Target, a GIY-YIG domain-containing protein from Desulfovibrionaceae (possibly a single domain of it): MSITIAGYPAEGPYTSTDDLEDRSGVYTILTRKDATEKWTVLDVGESKGLKSRVETHDRAGCWSRHSRGILGCAPHYTPNKQQAGRKEIEQAIRAKYNPACGER

Starting binder, a nanobody: QVQLVESGGGSVQAGGSLRLSCAASGQTFSDYNIGWFRQAPGKEREGVAALSKGGGSTYYADSVKGRFTVSLDNAKNTVYLQMNSLKPEDTALYYCAALVVLDIRNYGPDTVGYWGQGTQVTVSA

Folding the sequences together gives this model.
Amino acid sequence: MSITIAGYPAEGPYTSTDDLEDRSGVYTILTRKDATEKWTVLDVGESKGLKSRVETHDRAGCWSRHSRGILGCAPHYTPNKQQAGRKEIEQAIRAKYNPACGER
Amino acid sequence: QVQLVESGGGSVQAGGSLRLSCAASGQTFSDYNIGWFRQAPGKEREGVAALSKGGGSTYYADSVKGRFTVSLDNAKNTVYLQMNSLKPEDTALYYCAALVVLDIRNYGPDTVGYWGQGTQVTVSA
């Protein structure tokens, strides 16, 4: 399953971290009420260990509070990017959607 | 909208066992992360055990680890909490809940989308 976020291809969205890989990438946190509704972006971040980052994320409470009923995570894996390249992608997504969660 | 109904509570002496059940109407449990919570008199509601959607992962609070087991029966659309070696400290109102989390280790009352009505468990010394 795939989705496009701000022009970047991503997997999922997945509703459990069990489906994530602990790889370099940019993760987008999404919500919707049900499968008939389009996803809304709640947060975005980057990590060299994407699964570990999402599993231990201190903003998980913010995601739950702003959820419409279902949470999802859409990873865009970046095997050959350093942090600066990942942050560029993160900021592009954040600029496009202005998510409810996360620091600017 | 999901309605969750717990059953199987009751009174038991310390060292005994109980099996709680949680049934959902209109929805399949394999689509949800599910948590069990409890609330003792005068205490806040606390997480006890959780099961990821489809039954892939489980999590247990330290106070119940090794004694409680959560499981899913997809055919019956029912989640179970098997409670063994019960202690008086396990006395509480037990709730099943549909969790709005990506990782079941990040559960708490503020991550619950839907609550059940609760079932009482009383453990006598």

The target site includes the loop stretches Y14–D18 and S67–G69, strand residues I29 and I70–C73, and helical residues V54, E55, W63 and S64. Numbering runs sequentially along each chain and follows no antibody scheme. All structures and outcomes here are computed, not measured.

Each design adds mutations to the running best and replaces it only if predicted to bind better. We begin with the starting nanobody, which has no reliably modelled position on the target.

## Design 1

Do V100T, L102V and D103K, all in the binder's CDR3, undermine predicted binding?

Prediction: Yes, they undermine it. The loop gains a hydroxyl, loses some hydrophobic bulk and has a charge reversed. Neither version docks convincingly, so contacts cannot explain the drop.

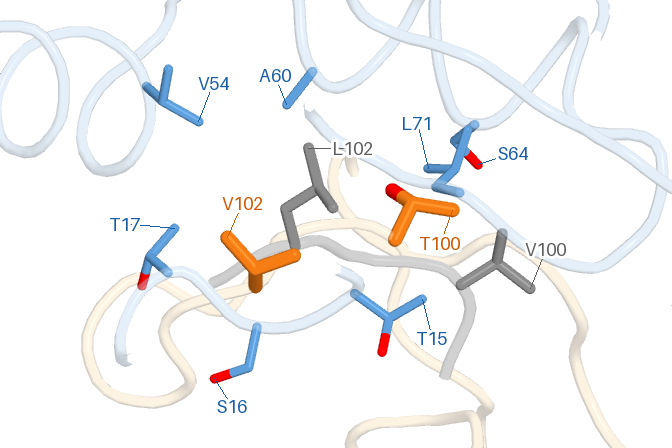
L102V and V100T near target T15, T17, S64 and L71, with old side chains gray, new ones orange and target residues blue. In every panel, a dashed line is a polar contact in that particular model; the description keeps to bonds found in a majority of the models.

## Design 2

Would N33R in CDR1, with V101I and L102G in CDR3, hurt how this binder sticks to the target?

Prediction: Yes, they are expected to hurt. Arginine adds a long, charged side chain, isoleucine adds slight bulk and glycine removes leucine's side chain. The binding position remains uncertain.

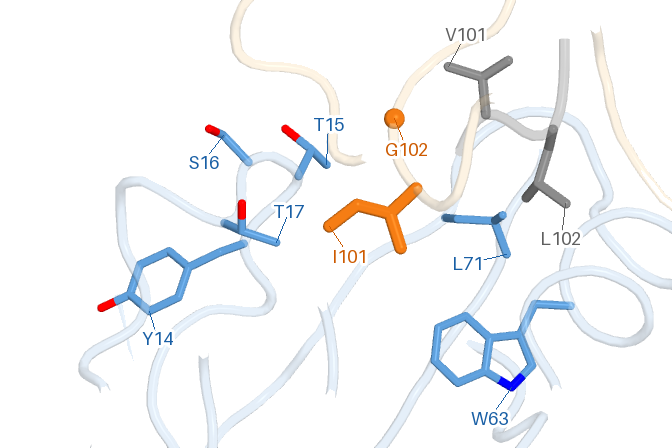
L102G and V101I near target T15, W63 and L71, with the old binder laid onto the new pose.

## Design 3

True or false: the variant with K53P in CDR2 and L102P in CDR3 would outperform the running best.

Prediction: False, it would underperform. Proline restricts the backbone and cannot donate a backbone hydrogen bond, but there is no dependable complex to show whether that matters here.

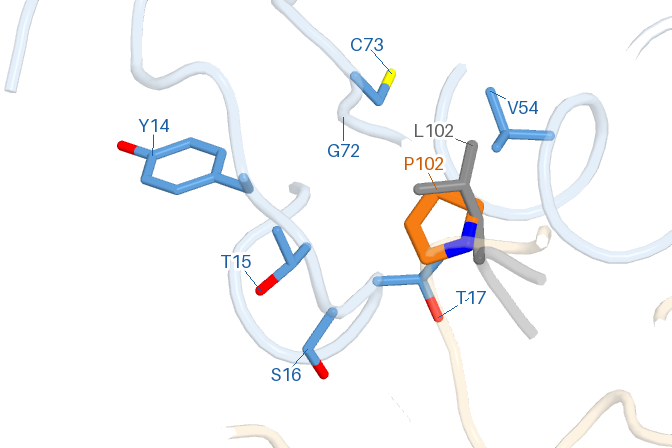
L102P near target T15, T17, G72 and C73.

## Design 4

Does combining G56T in CDR2 with L102V and R105K in CDR3 set predicted binding back?

Prediction: Yes, it does. Threonine limits a flexible position, valine shortens the leucine and lysine keeps the positive charge. No clear docking emerges.

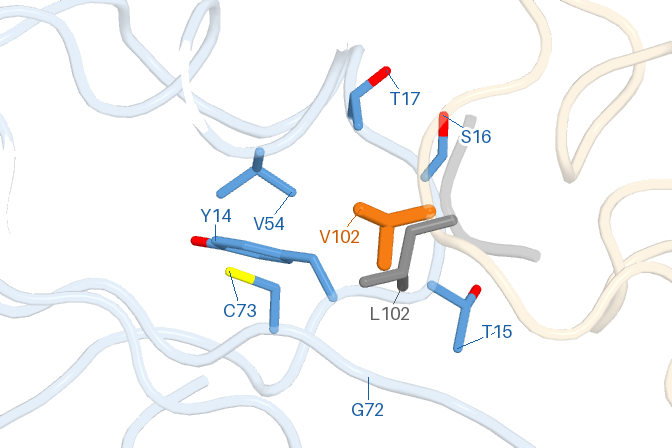
L102V near target T15, T17, V54 and C73.

## Design 5

Would the CDR3 mutations L102I and N106G hurt binding?

Prediction: Yes, binding should suffer. Isoleucine matches leucine in size but branches nearer the backbone, while glycine loosens the loop. With the pose unresolved, either could be responsible.

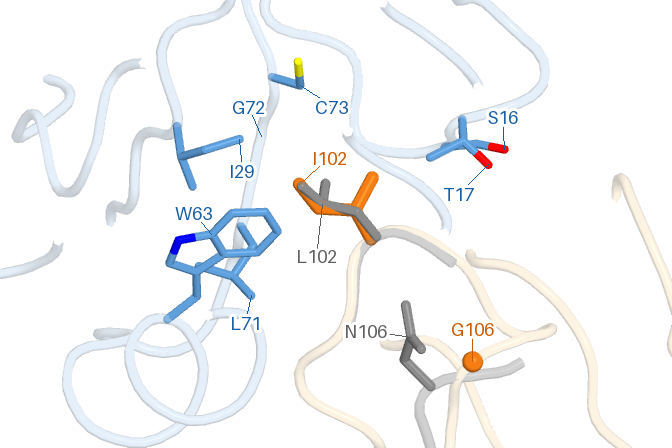
L102I and N106G near target I29, W63, L71 and C73.

## Design 6

True or false: the CDR3 variant L102V, R105N would bind better than the running best.

Prediction: False, it would fall behind. It trims a hydrophobic side chain and removes a positive charge, again without trustworthy contacts to interpret.

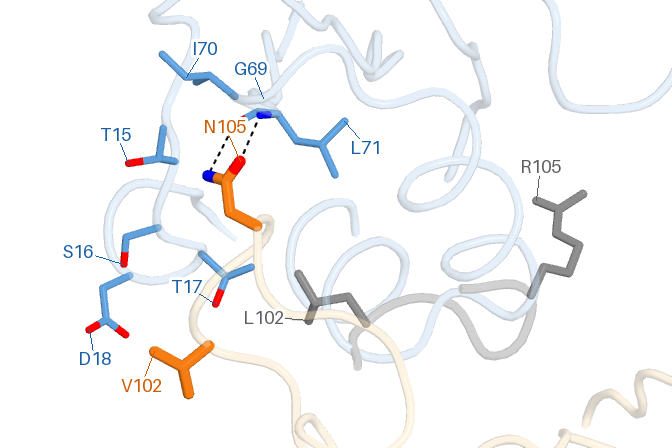
L102V and R105N near target T15, D18 and L71, with the old binder laid onto the new pose.

## Design 7

Do S57Q in CDR2 and L102G in CDR3 weaken the modelled interaction?

Prediction: Yes, they weaken it. A small polar side chain grows longer and the leucine side chain disappears. The binder still finds no definite seat.

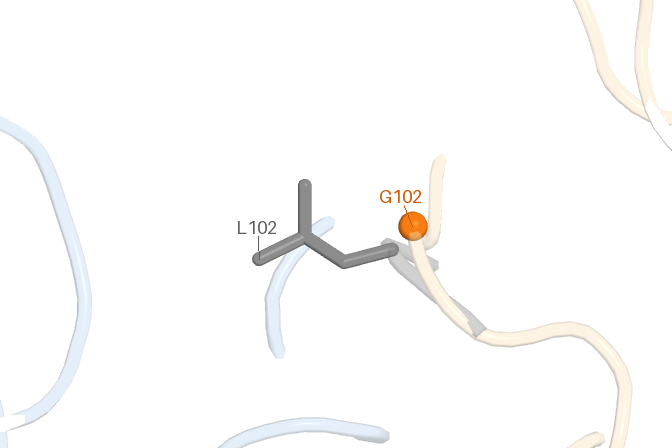
L102G, with the old binder laid onto the new pose and no target residue close enough to draw.

## Design 8

Would S57V in CDR2 and V101A in CDR3 hurt the binder's hold?

Prediction: Yes, a weaker hold is expected. L102 stays this time, while position 57 loses its hydroxyl and 101 shrinks. The docking is too uncertain to supply a reason.

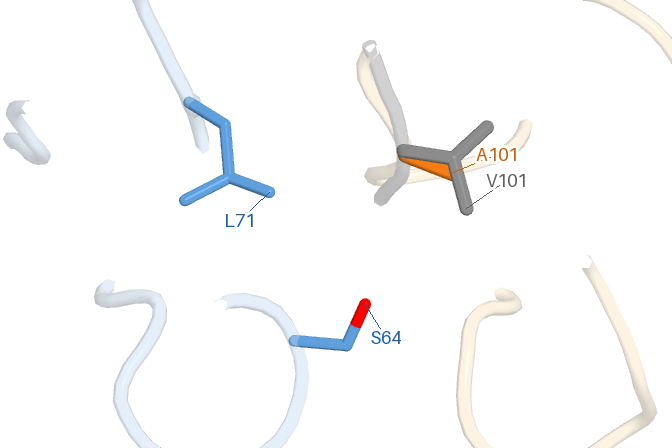
V101A near target S64 and L71.

## Design 9

True or false: N33F in CDR1 with D103P in CDR3 would beat the running best.

Prediction: False, the pair would do worse. Polar groups give way to an aromatic ring and a rigid proline, and no credible interface forms.

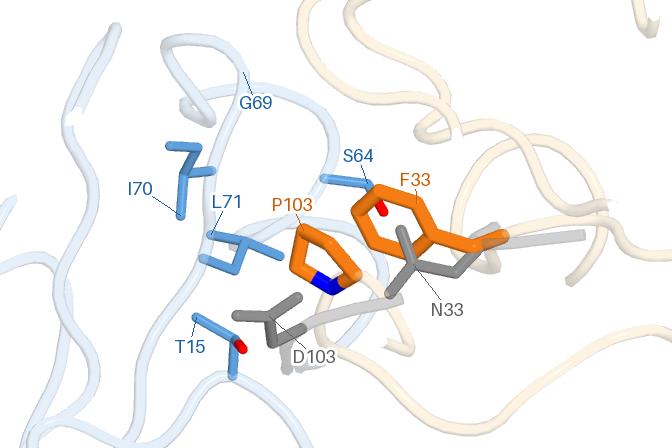
D103P and N33F near target T15, S64 and I70, with the old binder laid onto the new pose.

## Design 10

Do S52N in CDR2, plus V100I and L102S in CDR3, undermine predicted binding?

Prediction: Yes, they do. Positions 52 and 100 grow a little, and 102 becomes small and polar. The pose stays unsettled, and the starting nanobody remains the running best.

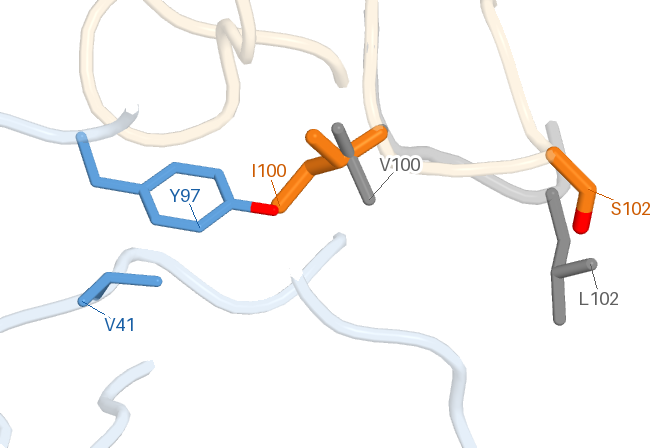
L102S and V100I near target V41 and Y97, with the old binder laid onto the new pose.

## Design 11

Would S52T and K53R in CDR2, with V100I in CDR3, hurt binding?

Prediction: No, likely no real effect. Contacts can now be read, however. The binder's R53 hydrogen-bonds to target T15, and its T52 grazes S16 and D18. Its I100 rests against target S64 and L71 and makes a backbone hydrogen bond to S64. These contacts bring no clear predicted gain, so the mutations are not kept.

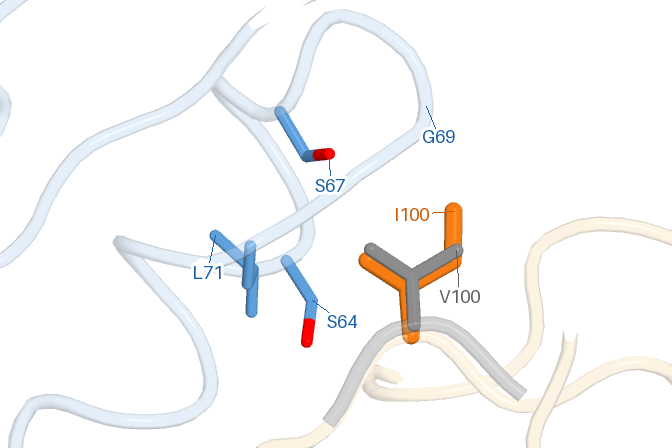
V100I near target S64, S67, G69 and L71.

## Design 12

True or false: K53R in CDR2 with G113K in CDR3 would outperform the running best.

Prediction: True, it would outperform it. Where the start had no reliable contacts, the binder's R53 hydrogen-bonds to target T15 and forms a salt bridge with D19, while its K113 lies against target G69. Touching both target loops may help settle the nanobody, though neither mutation is tested alone. Both carry forward.

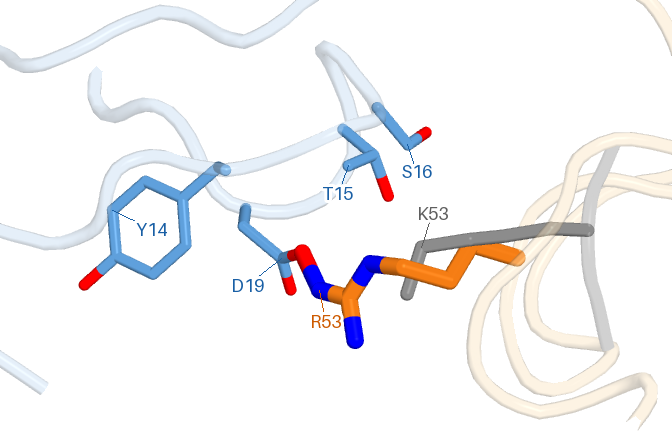
K53R near target Y14, T15, S16 and D19.

## Design 13

Do R53T in CDR2, with V100Y and K113F in CDR3, undermine what the running best already does well?

Prediction: Yes, severely, and the defined pose is lost. In the running best, R53 engages target T15 and D19, K113 meets G69, and V100 sits against G69 and L71 with a backbone hydrogen bond to S64. Aromatic rings may be too bulky beside G69, but the change at 53 could also contribute.

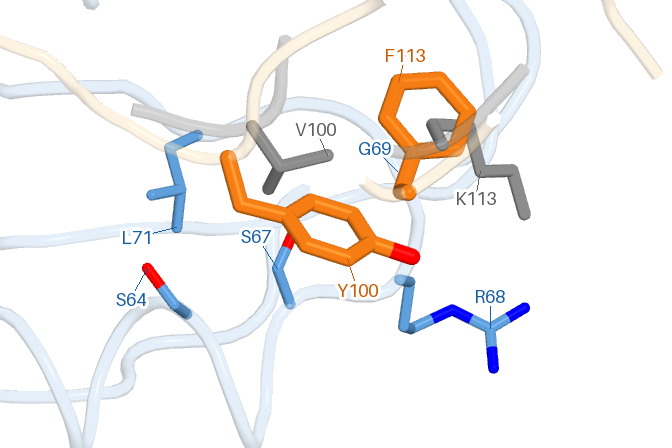
V100Y and K113F near target S64, S67, G69 and L71.

## Design 14

Would I34M in CDR1, R53S in CDR2 and T111V in CDR3 hurt binding?

Prediction: No, they should help a great deal. The binder's S53 keeps the hydrogen bond to target T15 and gives up the D19 salt bridge, which therefore looks dispensable. V111 packs against target S64, which threonine only brushed, and the binder's Y32 now rests on G69. Neither residue at 34 touches the target steadily. A closer fit may explain the gain, but the credit cannot be divided. All three mutations carry forward.

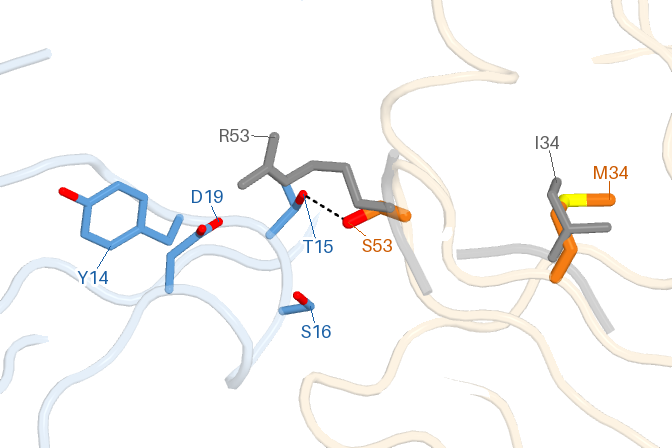
R53S and I34M, with target Y14, T15, S16 and D19.

## Design 15

True or false: S30R and D31R in CDR1, with S52W in CDR2, would improve on the running best.

Prediction: False, the variant would do far worse, with no dependable docking. The binder's S52 had hydrogen-bonded to target D18, D31 had lightly touched T15 and I70, and S30 had no lasting contact. Tryptophan removes the hydroxyl that suited D18, and all three larger side chains may crowd the interface.

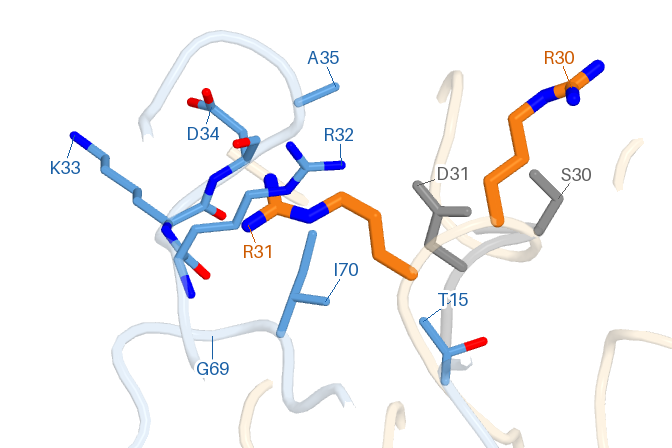
D31R and S30R near target T15, K33, D34 and I70, with the variant laid onto the earlier design's pose.

## Design 16

Do Y32I in CDR1 and L102R in CDR3 undermine the running best's strengths?

Prediction: Yes, badly, and the binder loses its clear placement. Its Y32 had covered target G69. Its L102 had nestled among target T15, W63, L71, G72 and C73, with a backbone-to-backbone hydrogen bond to T17. That largely nonpolar patch probably suits leucine better than a charged arginine, although losing the tyrosine ring may matter too.

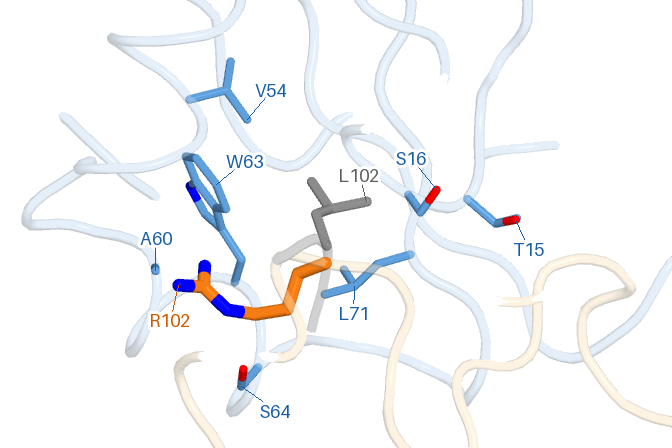
L102R near target T15, V54, W63 and L71, with the variant laid onto the earlier design's pose.

## Design 17

Would S53K in CDR2 and K113Q in CDR3 hurt how the binder sticks?

Prediction: Yes, they are expected to hurt greatly. The binder's K53 lies against target T15 and S16 and forms a salt bridge with D19, but serine's hydrogen bond to T15 is gone. Q113 only skims target G69, whereas lysine also brushed S67 and R68. Either loss might matter, and the added salt bridge does not rescue the design.

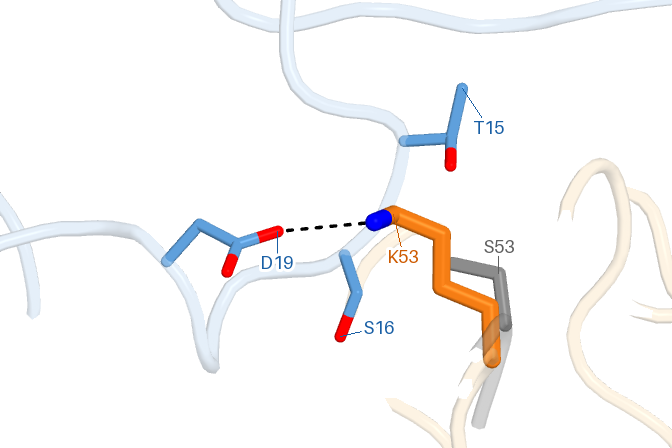
S53K near target T15, S16 and D19.

## Design 18

True or false: Y32L in CDR1, S53R in CDR2 and L102G in CDR3 would together outperform the running best.

Prediction: False, they would fall far short, leaving no reliable pose. The tyrosine on target G69 and the serine bonded to T15 are replaced, and glycine has nothing to fill the patch around W63 and L71. Because R53 was compatible with docking earlier, the changes at 32 and 102 are the likelier causes.

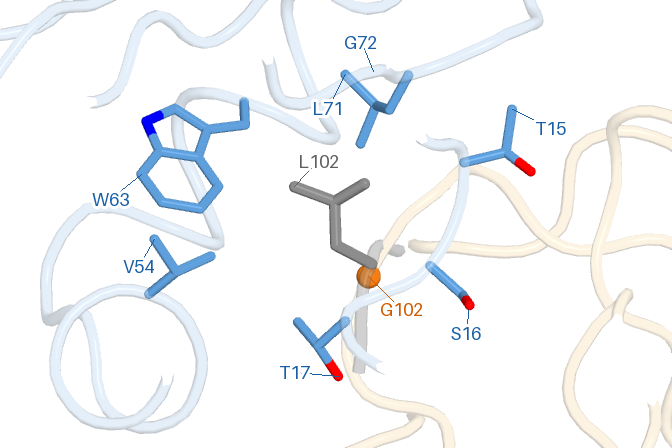
L102G near target T17, W63, L71 and G72, with the variant laid onto the earlier design's pose.

## Design 19

Do the CDR3 mutations V100S and Y107P undermine what the running best does well?

Prediction: No, they build on it. The binder's S100 keeps valine's backbone hydrogen bond to target S64 and trades packing there for hydrogen bonds to S67 and the backbone of G69. A small hydroxyl seems well suited to this polar spot. The binder's L102 also now reaches target I29. Position 107 makes no steady contact before or after, though proline might help by shaping the loop. Both mutations carry forward.

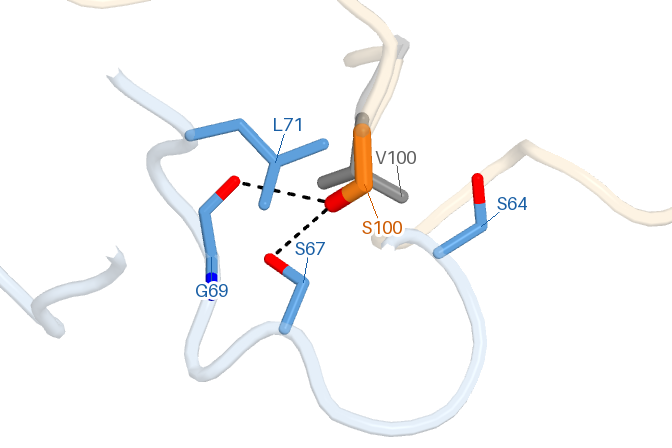
V100S near target S64, S67, G69 and L71.

## What this target wants

Design 19 is the overall best, carrying I34M, K53S, V100S, Y107P, T111V and G113K. It has a confidently modelled interface and is predicted to bind far better than the start.

Final sequence: QVQLVESGGGSVQAGGSLRLSCAASGQTFSDYNMGWFRQAPGKEREGVAALSSGGGSTYYADSVKGRFTVSLDNAKNTVYLQMNSLKPEDTALYYCAALSVLDIRNPGPDVVKYWGQGTQVTVSA

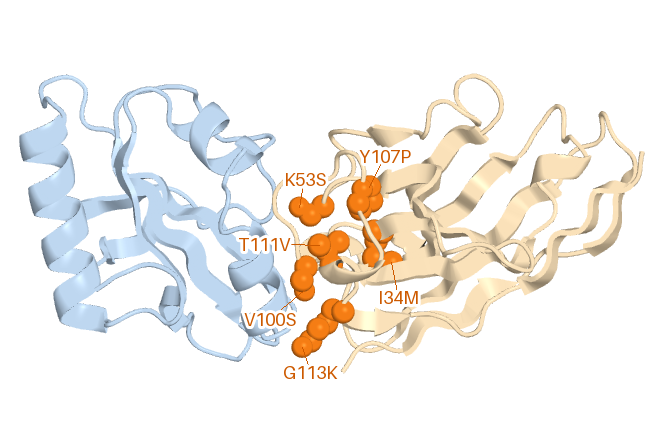
The final complex, with the target pale blue, the binder pale orange and side chains that differ from the start shown as orange spheres.

The predictions favor leucine at binder position 102, filling the patch formed by target T15, I29, W63 and L71–C73 while its backbone pairs with T17. Every design that replaced it fared worse, though always alongside other mutations.

Around that leucine, they favor small hydrogen-bonding side chains: S52 and S57 for target D18, S53 for T15, N33 for the T15 backbone, and S100 for S67 and the G69 backbone. The binder's Y32 covers target G69 and I70, D31 rests on I70, and V111 packs against S64. Long, positive side chains fit at 105, which forms a salt bridge with target E55, and at 113, which lies on G69 and hydrogen-bonds to the S67 backbone. The binder's D103 sits close to the like-charged E55, a possible strain that these designs leave unresolved.

The predictions argue against replacing L102 or Y32, putting bulky residues at 30, 31 and 52 together, pairing aromatic rings at 100 and 113, or counting on a salt bridge to target D19 to make up for other losses. Since all mutations come in groups, these preferences are inferences from combinations.